Designing a minibinder against a DUF6188 family protein

The target is a DUF6188 family protein from Thermocrispum.

Target sequence: MDLGVAGQFIAEATGEFALVVRTDGGVEVRVESDFTVSGNRGTVTYSPDTITDSTVFNWLVGKRIIAAVVDDAGALTMTLADGTKISVPPDEEFEAWTLAGPGARKIVSMPGGELTVFSGDK

Starting binder: MTEEQRIALKIFASNAKRYANAVAWALYKNGDISFDQFEAIFNQEISVDLDAALDQFKGAFEGIEMSAESRKVYEAQAGQLLKEYDEVRRLLQ

Computed backbone of the complex, before any changes:
Amino acid sequence: MDLGVAGQFIAEATGEFALVVRTDGGVEVRVESDFTVSGNRGTVTYSPDTITDSTVFNWLVGKRIIAAVVDDAGALTMTLADGTKISVPPDEEFEAWTLAGPGARKIVSMPGGELTVFSGDK
Amino acid sequence: MTEEQRIALKIFASNAKRYANAVAWALYKNGDISFDQFEAIFNQEISVDLDAALDQFKGAFEGIEMSAESRKVYEAQAGQLLKEYDEVRRLLQ
Repeated sequence: MDLGVAGQFIAEATGEFALVVRTDGGVEVRVESDFTVSGNRGTVTYSPDTITDSTVFNWLVGKRIIAAVVDDAGALTMTLADGTKISVPPDEEFEAWTLAGPGARKIVSMPGGELTVFSGDK
Repeated sequence: MTEEQRIALKIFASNAKRYANAVAWALYKNGDISFDQFEAIFNQEISVDLDAALDQFKGAFEGIEMSAESRKVYEAQAGQLLKEYDEVRRLLQ
């Protein structure tokens, strides 16, 4: 599944008990389960519960998203123009990530990686 | 209120939401609630006030008849949340 955010820029990236990325296209991606960031900074795995510095991901601000796709297992992969890759595997017990977009668009990786798509509200 | 206490309240509200969403998903998958009921629970925001957050968790499932499978999930998540509630309550004293 293509999340339709290619070409958008990261306007905000915060790291308090989650990774939250907001784009200039009005999309928010919230990551609440373990994730990996790889690229020219190396590869680091994060556990959201241990992220207490809200500025740890500020370096993502201004990066352009070239792809954001979800595989059949419900894993999210976001690729940035500078080669940064953010990978979010599914979580067996809880939701792993949520996308909220324009028009009340919402997509959630539910426990076990099954996707739930919510209709817009209004 | 100290910064440690403020952080603990945010974590509790976040966990209450995660636990509520997991229970709601189990209820939906087991046929105990409709998708509309699941969506309503999933979209509910949880207060950072300790007692309000716990009440919102309990209230989300009040009056729902649960299958045995769903009740096991509910009891596990409610039990964990109550344990965390007691820990935060002690921190706030």

All structures and binding effects described here are computed predictions, and none has been measured.

Problem: What happens with F to E at binder position 35? This phenylalanine, in the second helix, rests on the target's T116 and F118.

Solution: The variant ranks worse, so the starting binder remains the working design. E35 makes no lasting contact with the target. A negative charge probably suits this spot beside an aromatic ring less well than a nonpolar side chain.

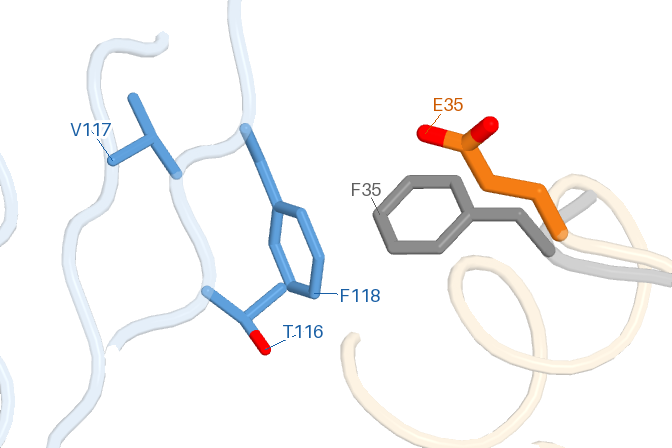
F to E at binder position 35, with the old side chain in gray, the new one in orange, and target residues T116, V117 and F118 in blue. These views use one predicted model apiece and draw its polar contacts as dashes; the text counts only contacts that most of the models share.

Problem: One helical turn along, binder F38 lies against the target's M110 and F118. How does F to W at position 38 fare?

Solution: It is a far poorer predicted binder and is dropped. The variant cannot be placed reliably on the target, so there are no contacts to read. Tryptophan's double ring may be too large for the space.

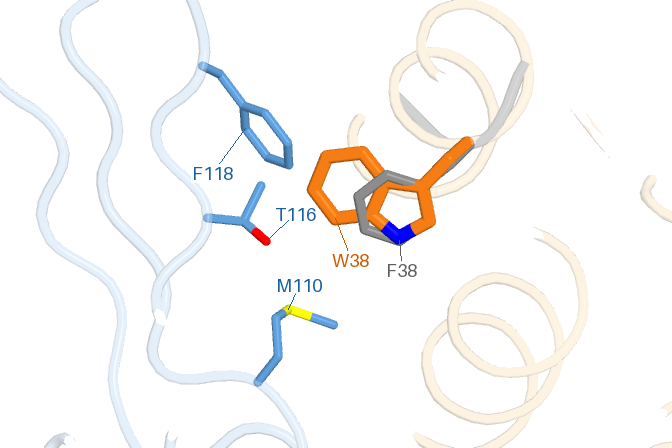
F to W at position 38 near target M110, T116 and F118, with the variant overlaid on the earlier design's pose.

Problem: In the binder's first helix, I11 touches target F17. What does I to L at position 11 do?

Solution: This variant is predicted to bind more tightly and becomes the working design. L11 keeps F17 and also reaches target D49. Leucine branches farther from the backbone than isoleucine, which likely gives it a better fit, and it generally favors helices.

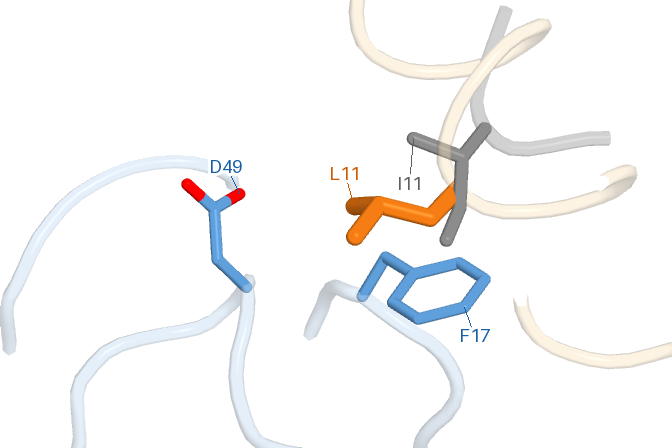
I to L at position 11, with target F17 and D49.

Problem: Binder F42, in the second helix, spreads across target E95, K106, V108, M110 and F118. What follows from F to P at position 42?

Solution: The variant ranks worse and is set aside. P42 holds none of those contacts. Proline lacks both the reach of an aromatic ring and the backbone NH that a helix uses for hydrogen bonding, and either could contribute.

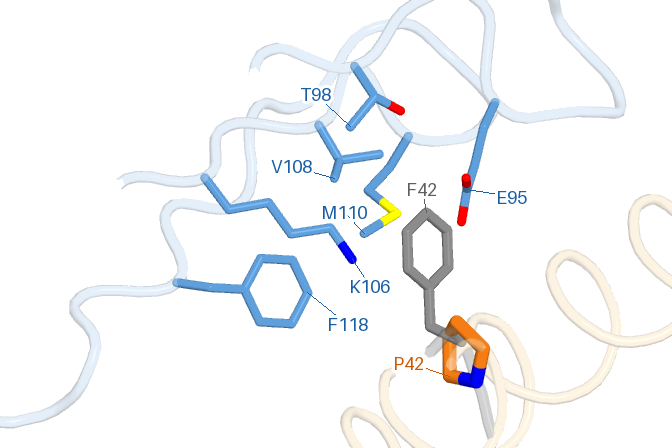
F to P at position 42, with target E95, K106, V108, M110 and F118.

Problem: What about L to A at position 11, R to Y at position 18 and F to E at position 42 together? L11 touches target F17 and D49, and F42 covers the patch around V108. R18, in the first helix, forms a salt bridge with target D49 and leans on F94.

Solution: Predicted binding is much weaker, and the working design stands. No dependable bound arrangement emerges. Shrinking a nonpolar side chain, removing a positive charge and putting an acid on a largely greasy patch could each hurt, but their effects cannot be separated here.

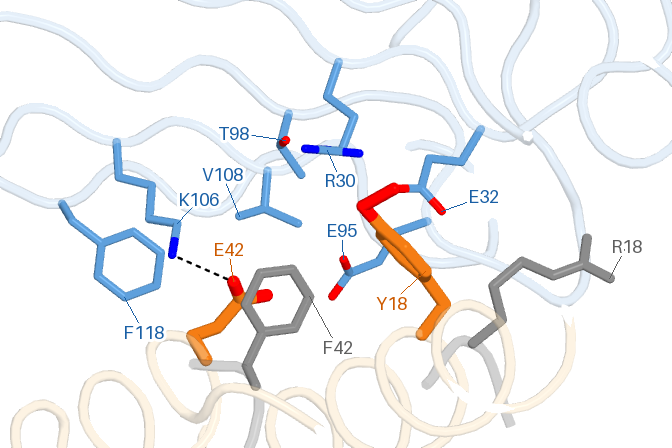
F to E at position 42 and R to Y at position 18, with target residues including E32, E95, V108 and F118.

Problem: How does the binder respond to R to K at position 18, where arginine pairs with target D49 and touches F94?

Solution: It ranks about the same, and R18 stays. Lysine reproduces both the salt bridge and the contact with F94. A positive charge on a long, flexible chain seems to be enough here.

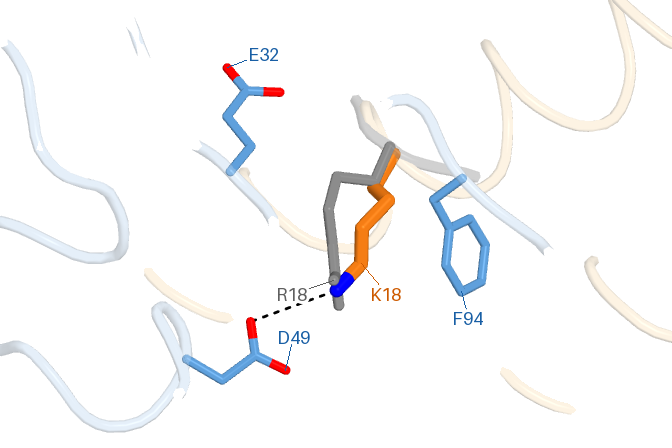
R to K at position 18, with target E32, D49 and F94.

Problem: What comes of F to I at position 35, where the binder's ring meets target T116 and F118?

Solution: Predicted binding is essentially unchanged, and the working design keeps F35. Like glutamate earlier, isoleucine has no persistent target contact. The ring's contacts therefore look dispensable, and glutamate's penalty more likely came from its charge or polarity.

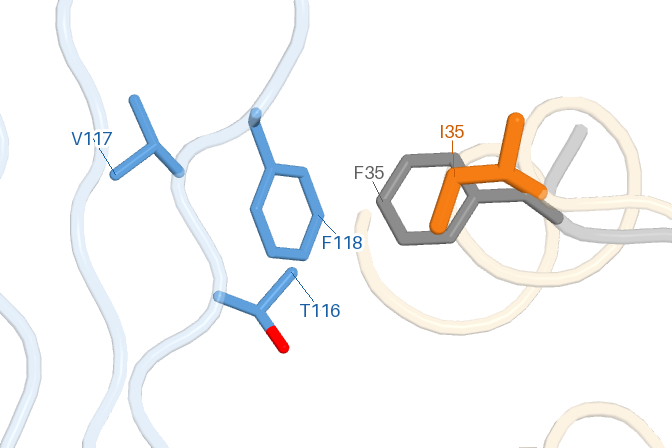
F to I at position 35, with target T116, V117 and F118.

Problem: What is the combined effect of N to K at position 15, A to S at position 20 and Q to L at position 77? In the first helix, N15 only grazes target D49, and A20 has no regular target partner. Q77, in the fourth helix, touches target F94.

Solution: The result is a better predicted binder, and all three mutations enter the working design. K15 still just brushes D49, S20 stays out of contact, and L77 meets F94, so the contacts do not explain the gain. Leucine may suit the aromatic ring better, or lysine the nearby acid, but no single mutation can be credited.

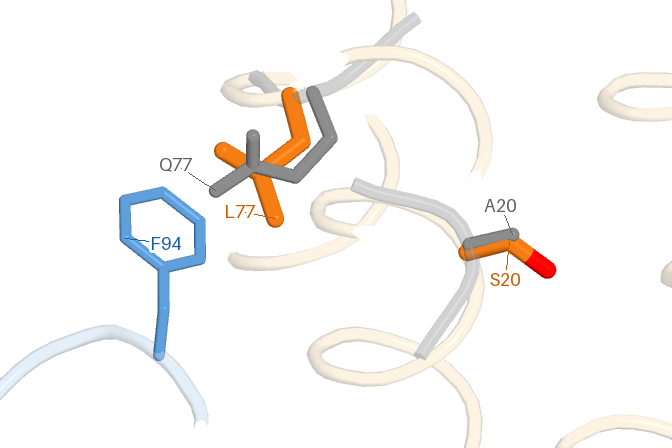
Q to L at position 77 and A to S at position 20, with target F94.

Problem: Binder L11 touches target F17 and D49. In this new background, what does L to I at position 11 do?

Solution: The variant is predicted to bind more weakly, so leucine stays. I11 keeps F17 but loses D49. Binder K10 also parts from target E16 and F17, and binder I7 from T52, while R18 gains a salt bridge and backbone hydrogen bond with target E32. The shape at position 11 appears to influence how the whole first helix sits.

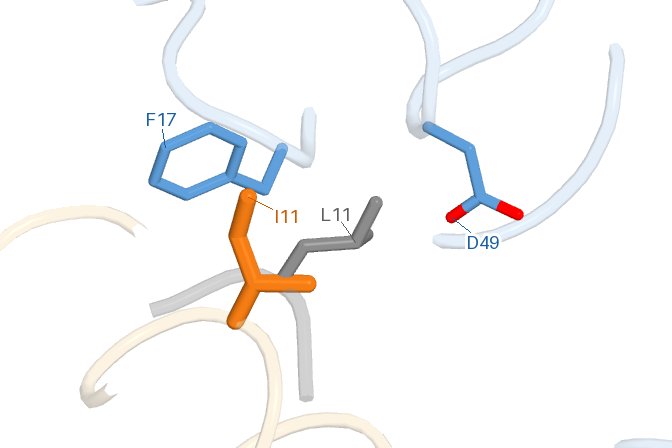
L to I at position 11, with target F17 and D49.

Problem: How does F to Y at position 38 play out, given that the binder's ring sits against target M110 and F118?

Solution: This variant ranks far worse and is discarded. Y38 keeps both contacts and adds a hydrogen bond to target E95, and R18 gains one to the backbone of target E32, but binder F42 loses M110. The contacts alone hardly explain so large a drop. Taken with tryptophan, it suggests a tight site with little room for extra bulk or a polar group.

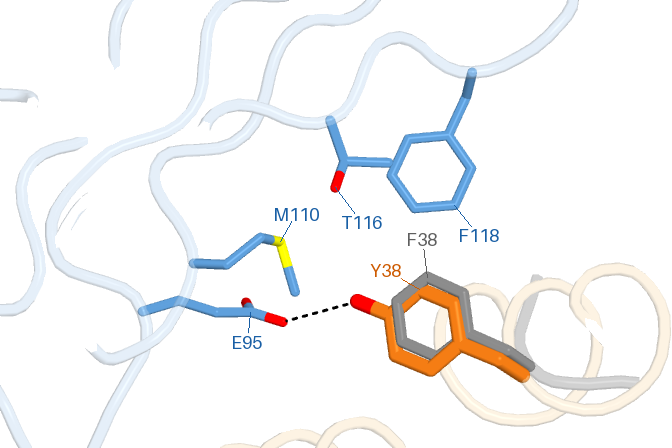
F to Y at position 38, with target E95, M110, T116 and F118.

Problem: What results from L to A at position 11, Y to L at position 19 and L to V at position 77? L11 contacts target F17 and D49, while Y19, in the first helix, and L77 both touch target F94.

Solution: It is a poorer predicted binder, and none of the mutations is kept. A11 retains only F17, L19 still meets F94, and V77 falls out of contact. Binder I7 loses F17, and R18 gives up its D49 salt bridge while gaining a hydrogen bond to the backbone of target E32. The smaller side chains together probably fill the interface less well.

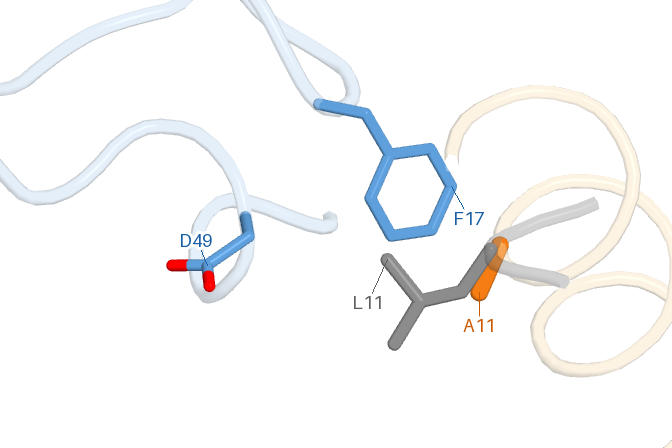
L to A at position 11, with target F17 and D49.

Problem: Early in the first helix, binder I7 touches target F17 and T52. What happens with I to L at position 7?

Solution: The variant ranks better and takes over as the working design. L7 holds both partners and adds target E16. Binder R6 now forms a salt bridge with E16 and K10 nestles against it, although binder E3 brings a like charge close by. Leucine seems to seat this end of the helix more snugly against the target loop.

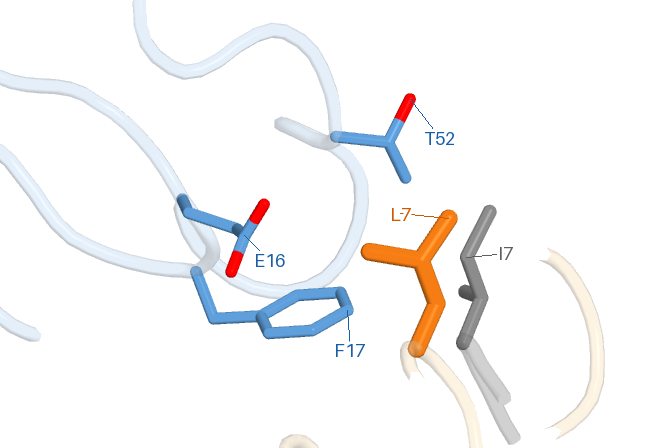
I to L at position 7, with target E16, F17 and T52.

Problem: Binder K10 lies along target E16 and F17 and forms a salt bridge with E16. What does K to P at position 10 do?

Solution: The variant is predicted to bind far more weakly, and K10 stays. P10 touches only F17. L7 loses E16 and L11 loses D49, and neither E3 moving away from E16 nor R18 engaging target E32 makes up for it. Proline removes the charge and probably distorts the helix as well.

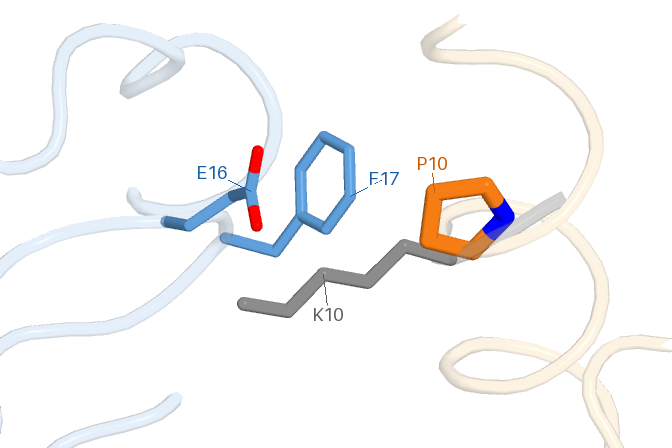
K to P at position 10, with target E16 and F17.

Problem: What about F to E at position 35, F to L at position 38 and F to Y at position 42? All three rings touch target F118. F35 also meets T116, F38 meets M110, and F42 meets E95 and V108.

Solution: This combination ranks worse and is not carried forward. E35 forms a salt bridge with target K122, L38 keeps only F118, and Y42 touches V108, M110 and F118. E35 was unfavorable alone in an earlier background and may account for some of the loss, leaving the effects of the other two uncertain.

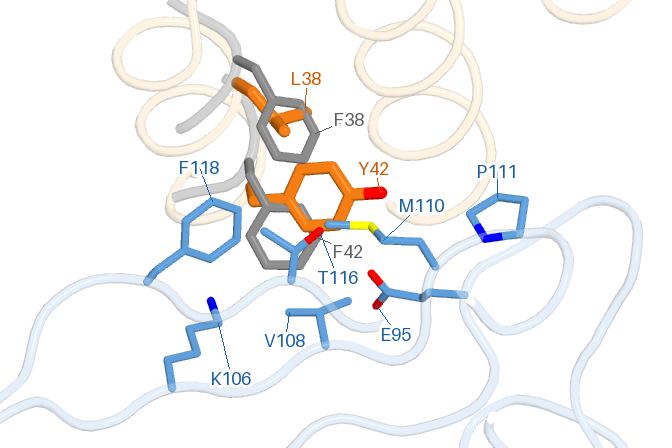
F to Y at position 42 and F to L at position 38, with target residues including V108, M110 and F118.

Problem: How do L to F at position 7, R to N at position 18 and E to K at position 39 fare together? L7 touches target E16, F17 and T52, R18 engages D49 and F94, and E39, in the second helix, rests on F118.

Solution: They make a much poorer predicted binder, and the working design is unchanged. F7 keeps F17 and T52 but loses E16, as does the R6 salt bridge, and E3 and K10 also sit less closely against E16. N18 merely skims target E32, F94 and E95, while K39 still meets F118. The lost salt bridges are plausible causes, though no mutation is isolated.

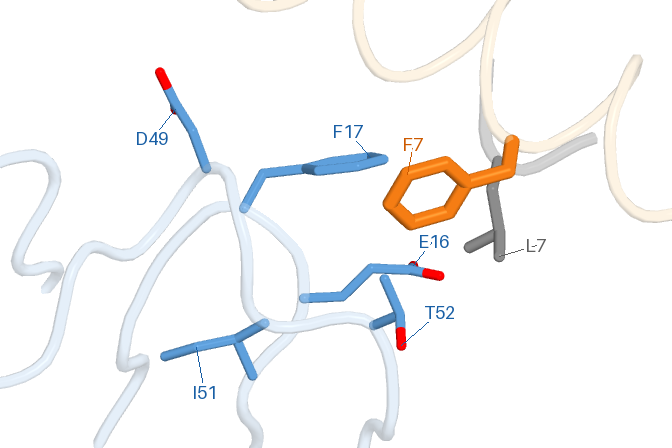
L to F at position 7, with target E16, F17, D49 and T52.

Problem: What follows from R to L at position 18, A to L at position 22 and F to Y at position 42? R18 pairs with target D49 and, like A22 in the same helix, touches F94. F42 contacts target E95, V108 and F118.

Solution: The variant ranks far worse and is left behind. L18 touches only E95, L22 reaches F94 and P111, and Y42 keeps the old contacts while adding a hydrogen bond to E95. Binder K15 takes up a salt bridge with D49, but L11 loses D49 and L77 loses F94. Removing arginine or crowding F94 may be responsible, and tyrosine's share is unknown.

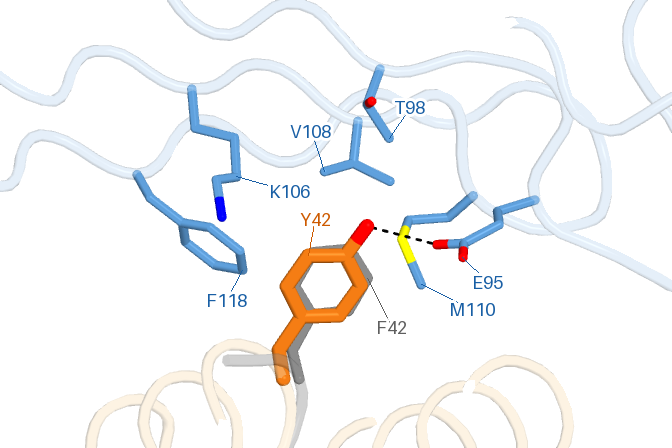
F to Y at position 42, with target residues including E95, V108 and F118.

The best design overall carries I to L at positions 7 and 11, N to K at position 15, A to S at position 20 and Q to L at position 77. It ranks far better than the start, and its interface is predicted with confidence.

Final binder: MTEEQRLALKLFASKAKRYSNAVAWALYKNGDISFDQFEAIFNQEISVDLDAALDQFKGAFEGIEMSAESRKVYEALAGQLLKEYDEVRRLLQ

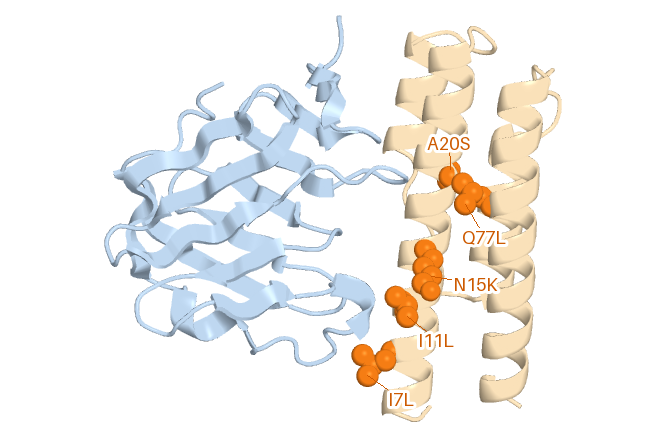
The whole final complex, with the target in pale blue, the binder in pale orange, and side chains that differ from the start as orange spheres.

Around target F17, the predictions favor leucine over isoleucine at binder positions 7 and 11, with positive side chains at 6 and 10 facing E16. Position 18 suits arginine or lysine, which can pair with target D49 while lying on F94. Binder Y19, A22 and L77 also surround F94, though none was tested alone. The same goes for N21, W25, K29 and N43, which meet target E95, M110, E114 and K106, respectively.

On the target's M110 and F118 patch, the predictions favor phenylalanine at binder position 38, with neighboring F42 retained to cover V108 and F118. Position 35 accepts either phenylalanine or isoleucine. They argue against glutamate at 35, tryptophan or tyrosine at 38, proline at 10 or 42, and combinations that remove the positive charge at 18. An added hydrogen bond or salt bridge does not by itself mean tighter predicted binding, since several variants gain one and still rank worse.